The target is a zinc-ribbon domain-containing protein from Sphingopyxis.

Target sequence: MSREYVYEARDLVDAGAMHYNVLARCPCGHASILESIDLWDWFRRRGWDIRMRSVPRRLKCSACEDAGRARQGPSIELVRKEATVMLPSADMREFKREVQRRR

Starting minibinder: NKFIDELMKTKEEKEALEKIKKSPHLQRTVGFLTMKKSKEFKKFKKEFRKKVDKKEELPNQNGSEVAKEMLEVIKKNPELKKIFVEQAIKLASQ

The two are predicted to dock like this:
Amino acid sequence: MSREYVYEARDLVDAGAMHYNVLARCPCGHASILESIDLWDWFRRRGWDIRMRSVPRRLKCSACEDAGRARQGPSIELVRKEATVMLPSADMREFKREVQRRR
Amino acid sequence: NKFIDELMKTKEEKEALEKIKKSPHLQRTVGFLTMKKSKEFKKFKKEFRKKVDKKEELPNQNGSEVAKEMLEVIKKNPELKKIFVEQAIKLASQ
Repeated sequence: MSREYVYEARDLVDAGAMHYNVLARCPCGHASILESIDLWDWFRRRGWDIRMRSVPRRLKCSACEDAGRARQGPSIELVRKEATVMLPSADMREFKREVQRRR
Repeated sequence: NKFIDELMKTKEEKEALEKIKKSPHLQRTVGFLTMKKSKEFKKFKKEFRKKVDKKEELPNQNGSEVAKEMLEVIKKNPELKKIFVEQAIKLASQ
């Protein structure tokens, strides 16, 4: 278990500002990595709660979906690895504005 | 899948590609990782937003329509086909 200081990221903006991506791991064993800033913008445009504890409720596993299995809630963690899932590009002006607001 | 079958040259490649051939979500993932290394990637990502911007759905893996477009670009480009095989091997070894 690697020792890194990632416990301070409380929401998707924090994760993006700290240059982390979101690893989502399904109980079925499938895992994917989502670009945190892109994921933030996806949530923002839909009015969804961006807190880390709220993020898993909005994710679904493509392996389970392909297999017709019922949705299982994934676990998430922050990683410094490239995204493995394509999301629409975030509005970087909005992201930077949000980071500035939190100063 | 004729495209994937034609890529199988070594035992390592065959093992990785056979695993991916039976899994639509892995094919989409490998296609995405391959496209990230192409010069068309930013344009492709922009067009992707136009297709999904008004959806209320949960964030999803790469959609099947977009995945088909990615694979067509890859099929036409020998360098991207080589990268596709490399990404398949990496993914299968996880």

All structures and effects described here are computed predictions of the binding interface, not measurements.

The first step changes the binder's K to N at position 45, R to D at 49 and M to V at 70. K45 and R49, in helix 4, form salt bridges with target D38 and D41, while M70 grazes target M86. The predicted effect is negative, and the variant has no reliable placement. Removing two positive charges opposite aspartates is a plausible cause.

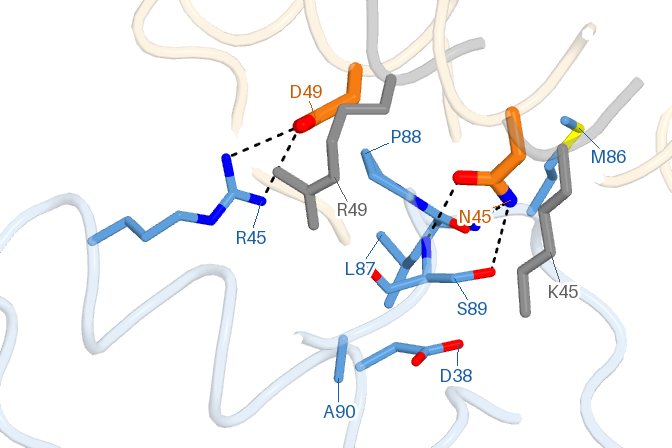
K to N at 45 and R to D at 49 near target D38, R45 and S89, with old side chains gray, new ones orange and target residues blue. Throughout, dashed lines are the polar contacts of just the one model drawn; the description keeps to bonds found in a majority of the models.

Next come K to E at position 2, F to Y at 32 and Q to F at 61. K2 has no steady partner, F32 in helix 3 lies on target T84, V85 and M86, and Q61 touches target S62. Predicted affinity falls. Without a trustworthy pose, the three mutations cannot be separated.

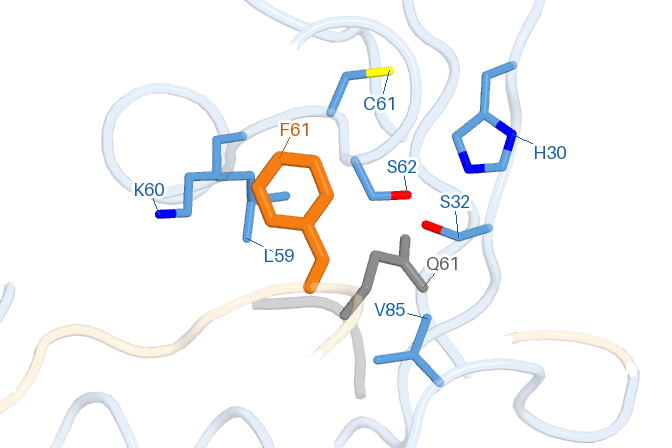
Q to F at 61, laid onto the earlier pose, near target H30, S32 and S62.

Another step combines F to I at position 32 with E to Y at 57 and N to L at 62. The latter two sit in the binder's long loop, where E57 makes a backbone hydrogen bond to target W42 and N62 bonds to the target's M86 backbone. This is expected to be a much weaker binder, with no settled pose. Isoleucine offers less surface than phenylalanine, and leucine cannot replace asparagine's hydrogen bond.

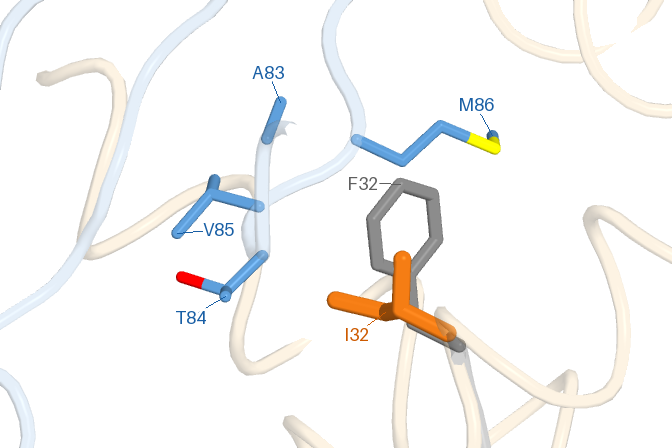
F to I at 32 beside target A83 to M86.

N to L at position 62 returns with E to L at 56, a loop residue that only brushes target R46 and W48. Again predicted affinity falls sharply and the placement is uncertain. The shared mutation suggests that position 62 needs a polar side chain.

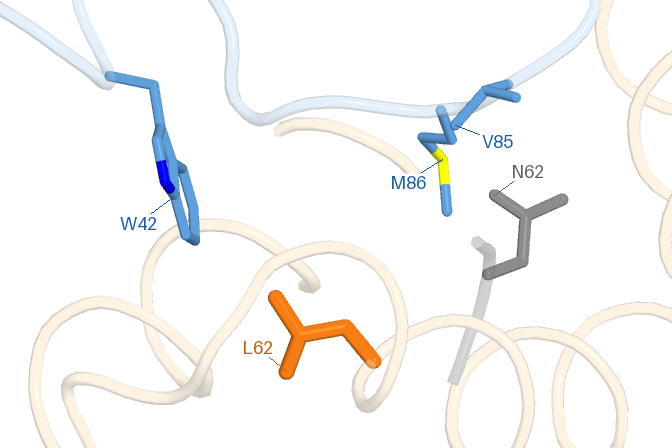
N to L at 62, laid onto the earlier pose, near target W42, V85 and M86.

Now the mutations are K to E at position 36 and F to Q at 48. K36 pairs with target E82, and F48 covers target M86, L87 and P88. The variant is predicted to bind far more weakly and docks unconvincingly, probably because like charges now meet and a hydrophobic patch loses its cover.

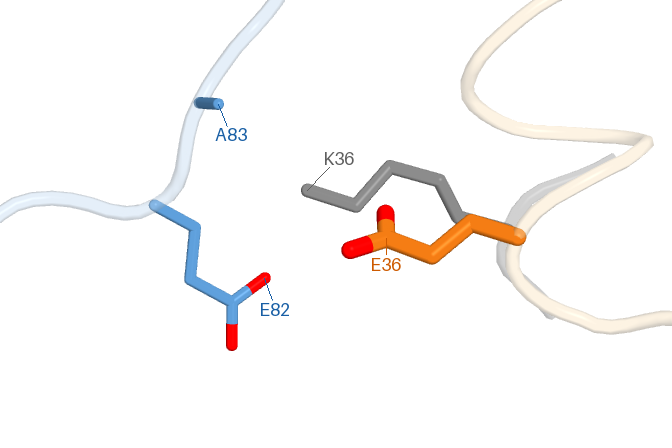
K to E at 36 opposite target E82 and A83.

The same K to E at position 36 is then paired with F to I at 48. This is expected to reduce affinity, again without a clear pose, though less severely. Only position 48 differs between these two steps, so its patch seems to prefer a hydrophobic side chain to an amide.

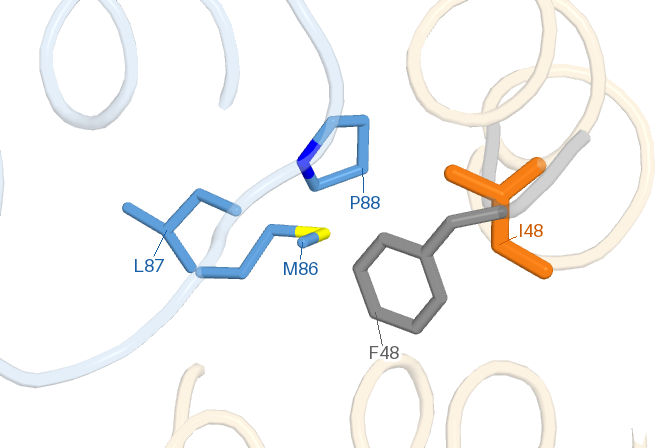
F to I at 48 against target M86, L87 and P88.

The next step makes F to Y at position 41, R to H at 49 and E to Q at 56. F41 only skims target M86 and E56 is peripheral, whereas R49 holds target D41 and the S89 backbone. The predicted effect is negative, with no dependable pose. Histidine, shorter and mostly neutral, is probably a poor partner for the aspartate.

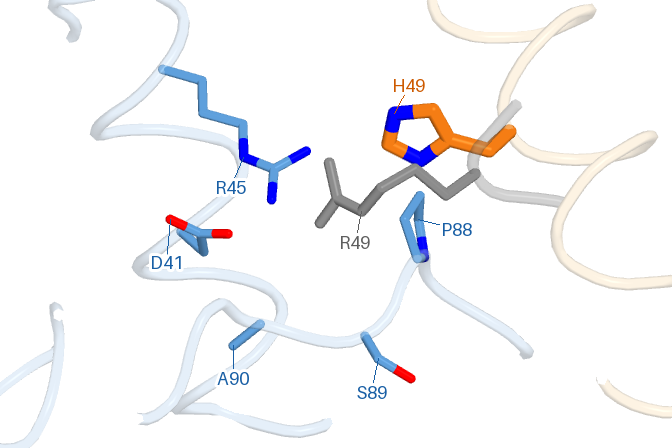
R to H at 49 near target D41, R45 and S89.

F to Y at position 41 is tried again with two loop mutations, V to N at 52 and N to D at 60. V52 rests on target W42 and P88, and N60 on target K60. This design is predicted to bind much more tightly and becomes the baseline. Y41 now packs against target M86. N52 keeps valine's packing and adds hydrogen bonds to target R45 and R46, while D60 bonds to the side chain and backbone of target S62. Short polar residues appear to suit these polar surroundings, though no single mutation can take the credit.

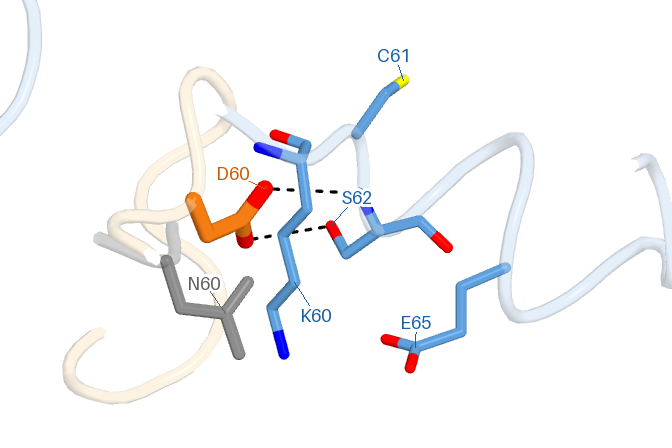
N to D at 60 beside target K60, C61, S62 and E65.

From this baseline come K to F at position 45, the partner of target D38, and N to A at 52, which bonds to the two target arginines. Predicted affinity drops steeply and the pose becomes unreliable. Neither replacement has a polar group to sustain those side-chain interactions.

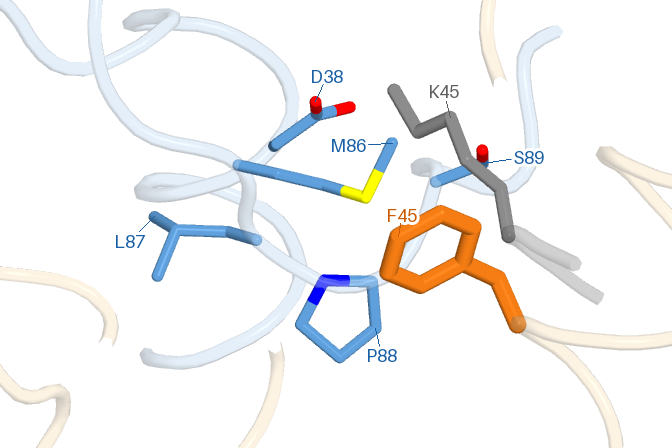
K to F at 45 near target D38 and M86 to S89.

F to Y at position 44, K to Y at 45 and D to Q at 60 alter residues touching target M86, D38 and S62, respectively. A much weaker binder is expected, and no clear pose emerges. The salt bridge is again forfeited, and glutamine may be too long for aspartate's bonding geometry.

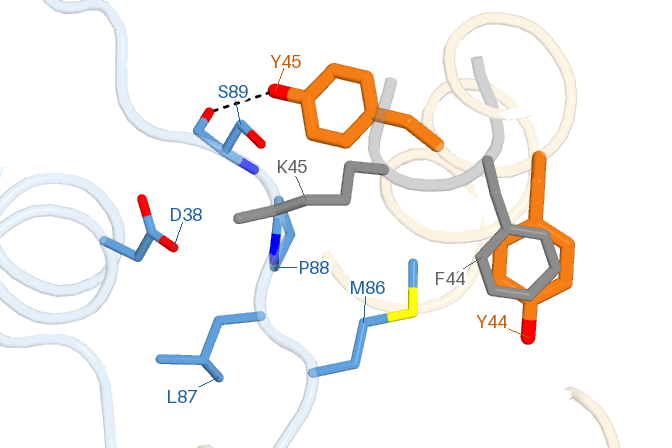
K to Y at 45 and F to Y at 44 near target D38 and M86 to S89.

A further step makes F to V at position 44, against target M86, and K to R at 55, on the fringe of target R45, R46 and W48. The predicted effect is negative. V44 scarcely reaches the methionine and R55 stays marginal, so lost packing is the likelier explanation.

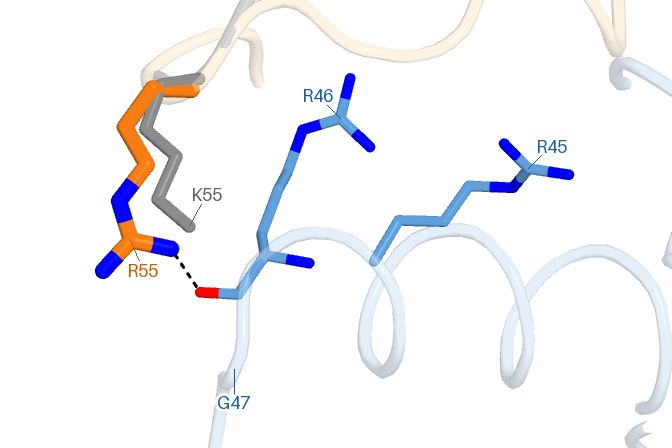
K to R at 55 near target R45, R46 and G47.

K to F at that same position 55 accompanies M to F at 70, in helix 5, which in this baseline packs against target M86. The pair is expected to reduce affinity greatly and leaves the placement unresolved. A rigid ring at 70 may crowd the methionine, but no contacts confirm this.

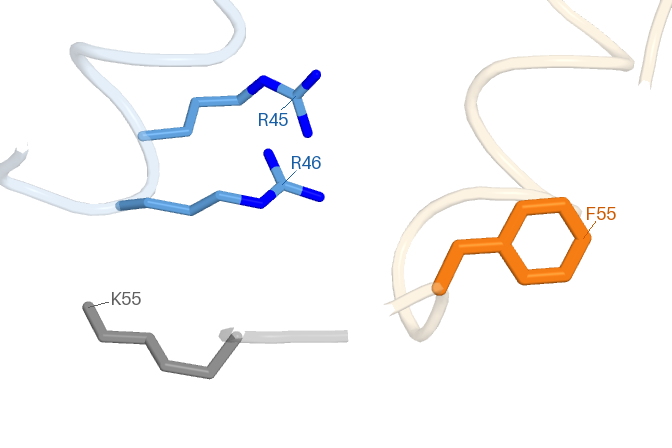
K to F at 55, laid onto the earlier pose, near target R45 and R46.

Within the loop, the mutations are now K to Q at position 54 and P to V at 59. K54 makes a backbone hydrogen bond to target R46, and P59 nestles among target L39, W42, W48 and L59. The variant is predicted to bind more weakly. Q54 has no steady contact, V59 loses target W48, and binder E57 stops packing on target W42. Proline may both fit this hydrophobic site and hold the loop in shape.

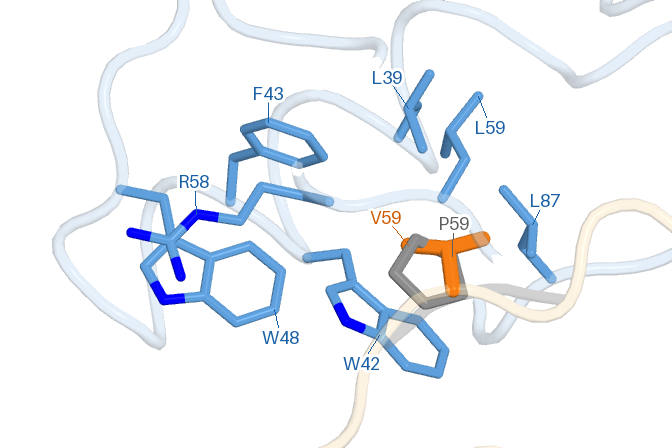
P to V at 59 among target L39, W42, W48 and L59.

P to E at that buried position 59 comes with R to N at 49, the partner of target D41, and Q to F at 61, which now bonds to target H30, S32 and K60. Predicted affinity falls. The pose shifts: E59 makes only glancing contact, while F61 settles among target L34, L39, W42, F43, L59 and L87. N49 bonds to target S89 but loses the salt bridge. The new aromatic packing apparently cannot repay those losses.

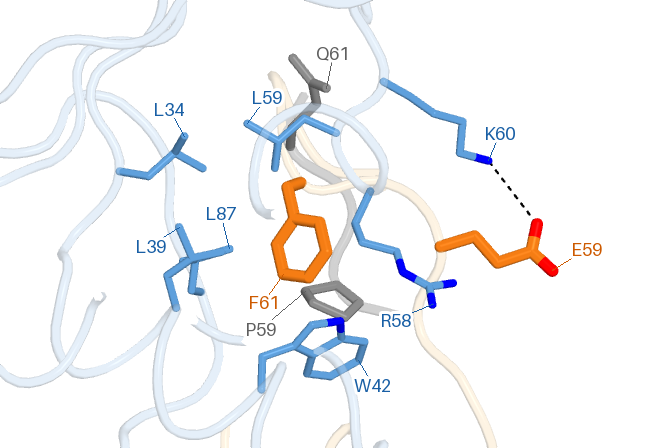
Q to F at 61 and P to E at 59 near target L34, L39 and W42, with the old binder laid onto the new pose.

Back in helix 4, K to E at position 46 joins F to Y at 48. K46 just reaches target S89, and F48 covers target M86 to P88. These are expected to enhance affinity greatly, and both enter the baseline. Y48 preserves the aromatic packing, E46 remains peripheral, and binder K45 gains a hydrogen bond to the target's L87 backbone. Such modest contact changes do not explain the size of the gain.

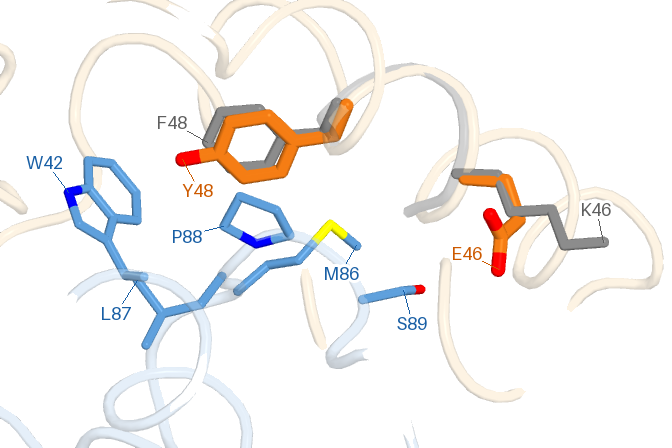
F to Y at 48 and K to E at 46 near target W42 and M86 to S89.

Then come F to N at position 44, E to N at 57 and P to A at 59, whose original residues pack on target M86, W42 and the hydrophobic site around it. This is expected to be a far weaker binder, with no credible pose. All three replacements are smaller and probably surrender packing.

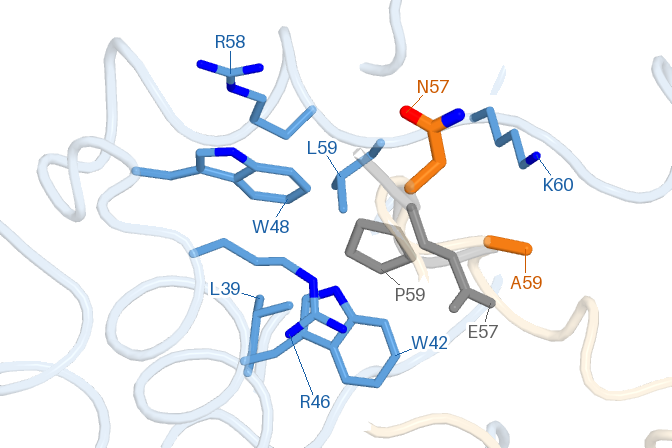
P to A at 59 and E to N at 57 near target L39, W42 and W48.

The best design overall carries Y41, E46, Y48, N52 and D60, and is predicted to bind far more tightly than the start, with a confidently modelled interface.

Its sequence: NKFIDELMKTKEEKEALEKIKKSPHLQRTVGFLTMKKSKEYKKFKEEYRKKNDKKEELPDQNGSEVAKEMLEVIKKNPELKKIFVEQAIKLASQ

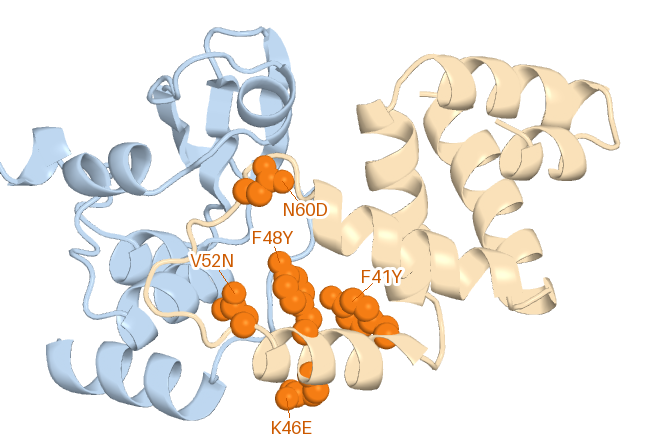
The final complex, with the target pale blue, the binder pale orange and side chains that differ from the start as orange spheres.

The predictions favor a binder that covers the target's A83 to P88 stretch with aromatic residues at positions 32, 41, 44 and 48, supported by M70. Positive side chains at binder positions 36, 45 and 49 should face target E82, D38 and D41. In the loop, they favor proline at 59 against target W42 and W48, asparagine at 52 for target R45 and R46, and polar residues at 60 to 62 around target S62. They disfavor shrinking the aromatics, removing or reversing those positive charges, and making the loop's hydrogen-bonding side chains hydrophobic. Because mutations always came in groups, each single-position preference remains an inference.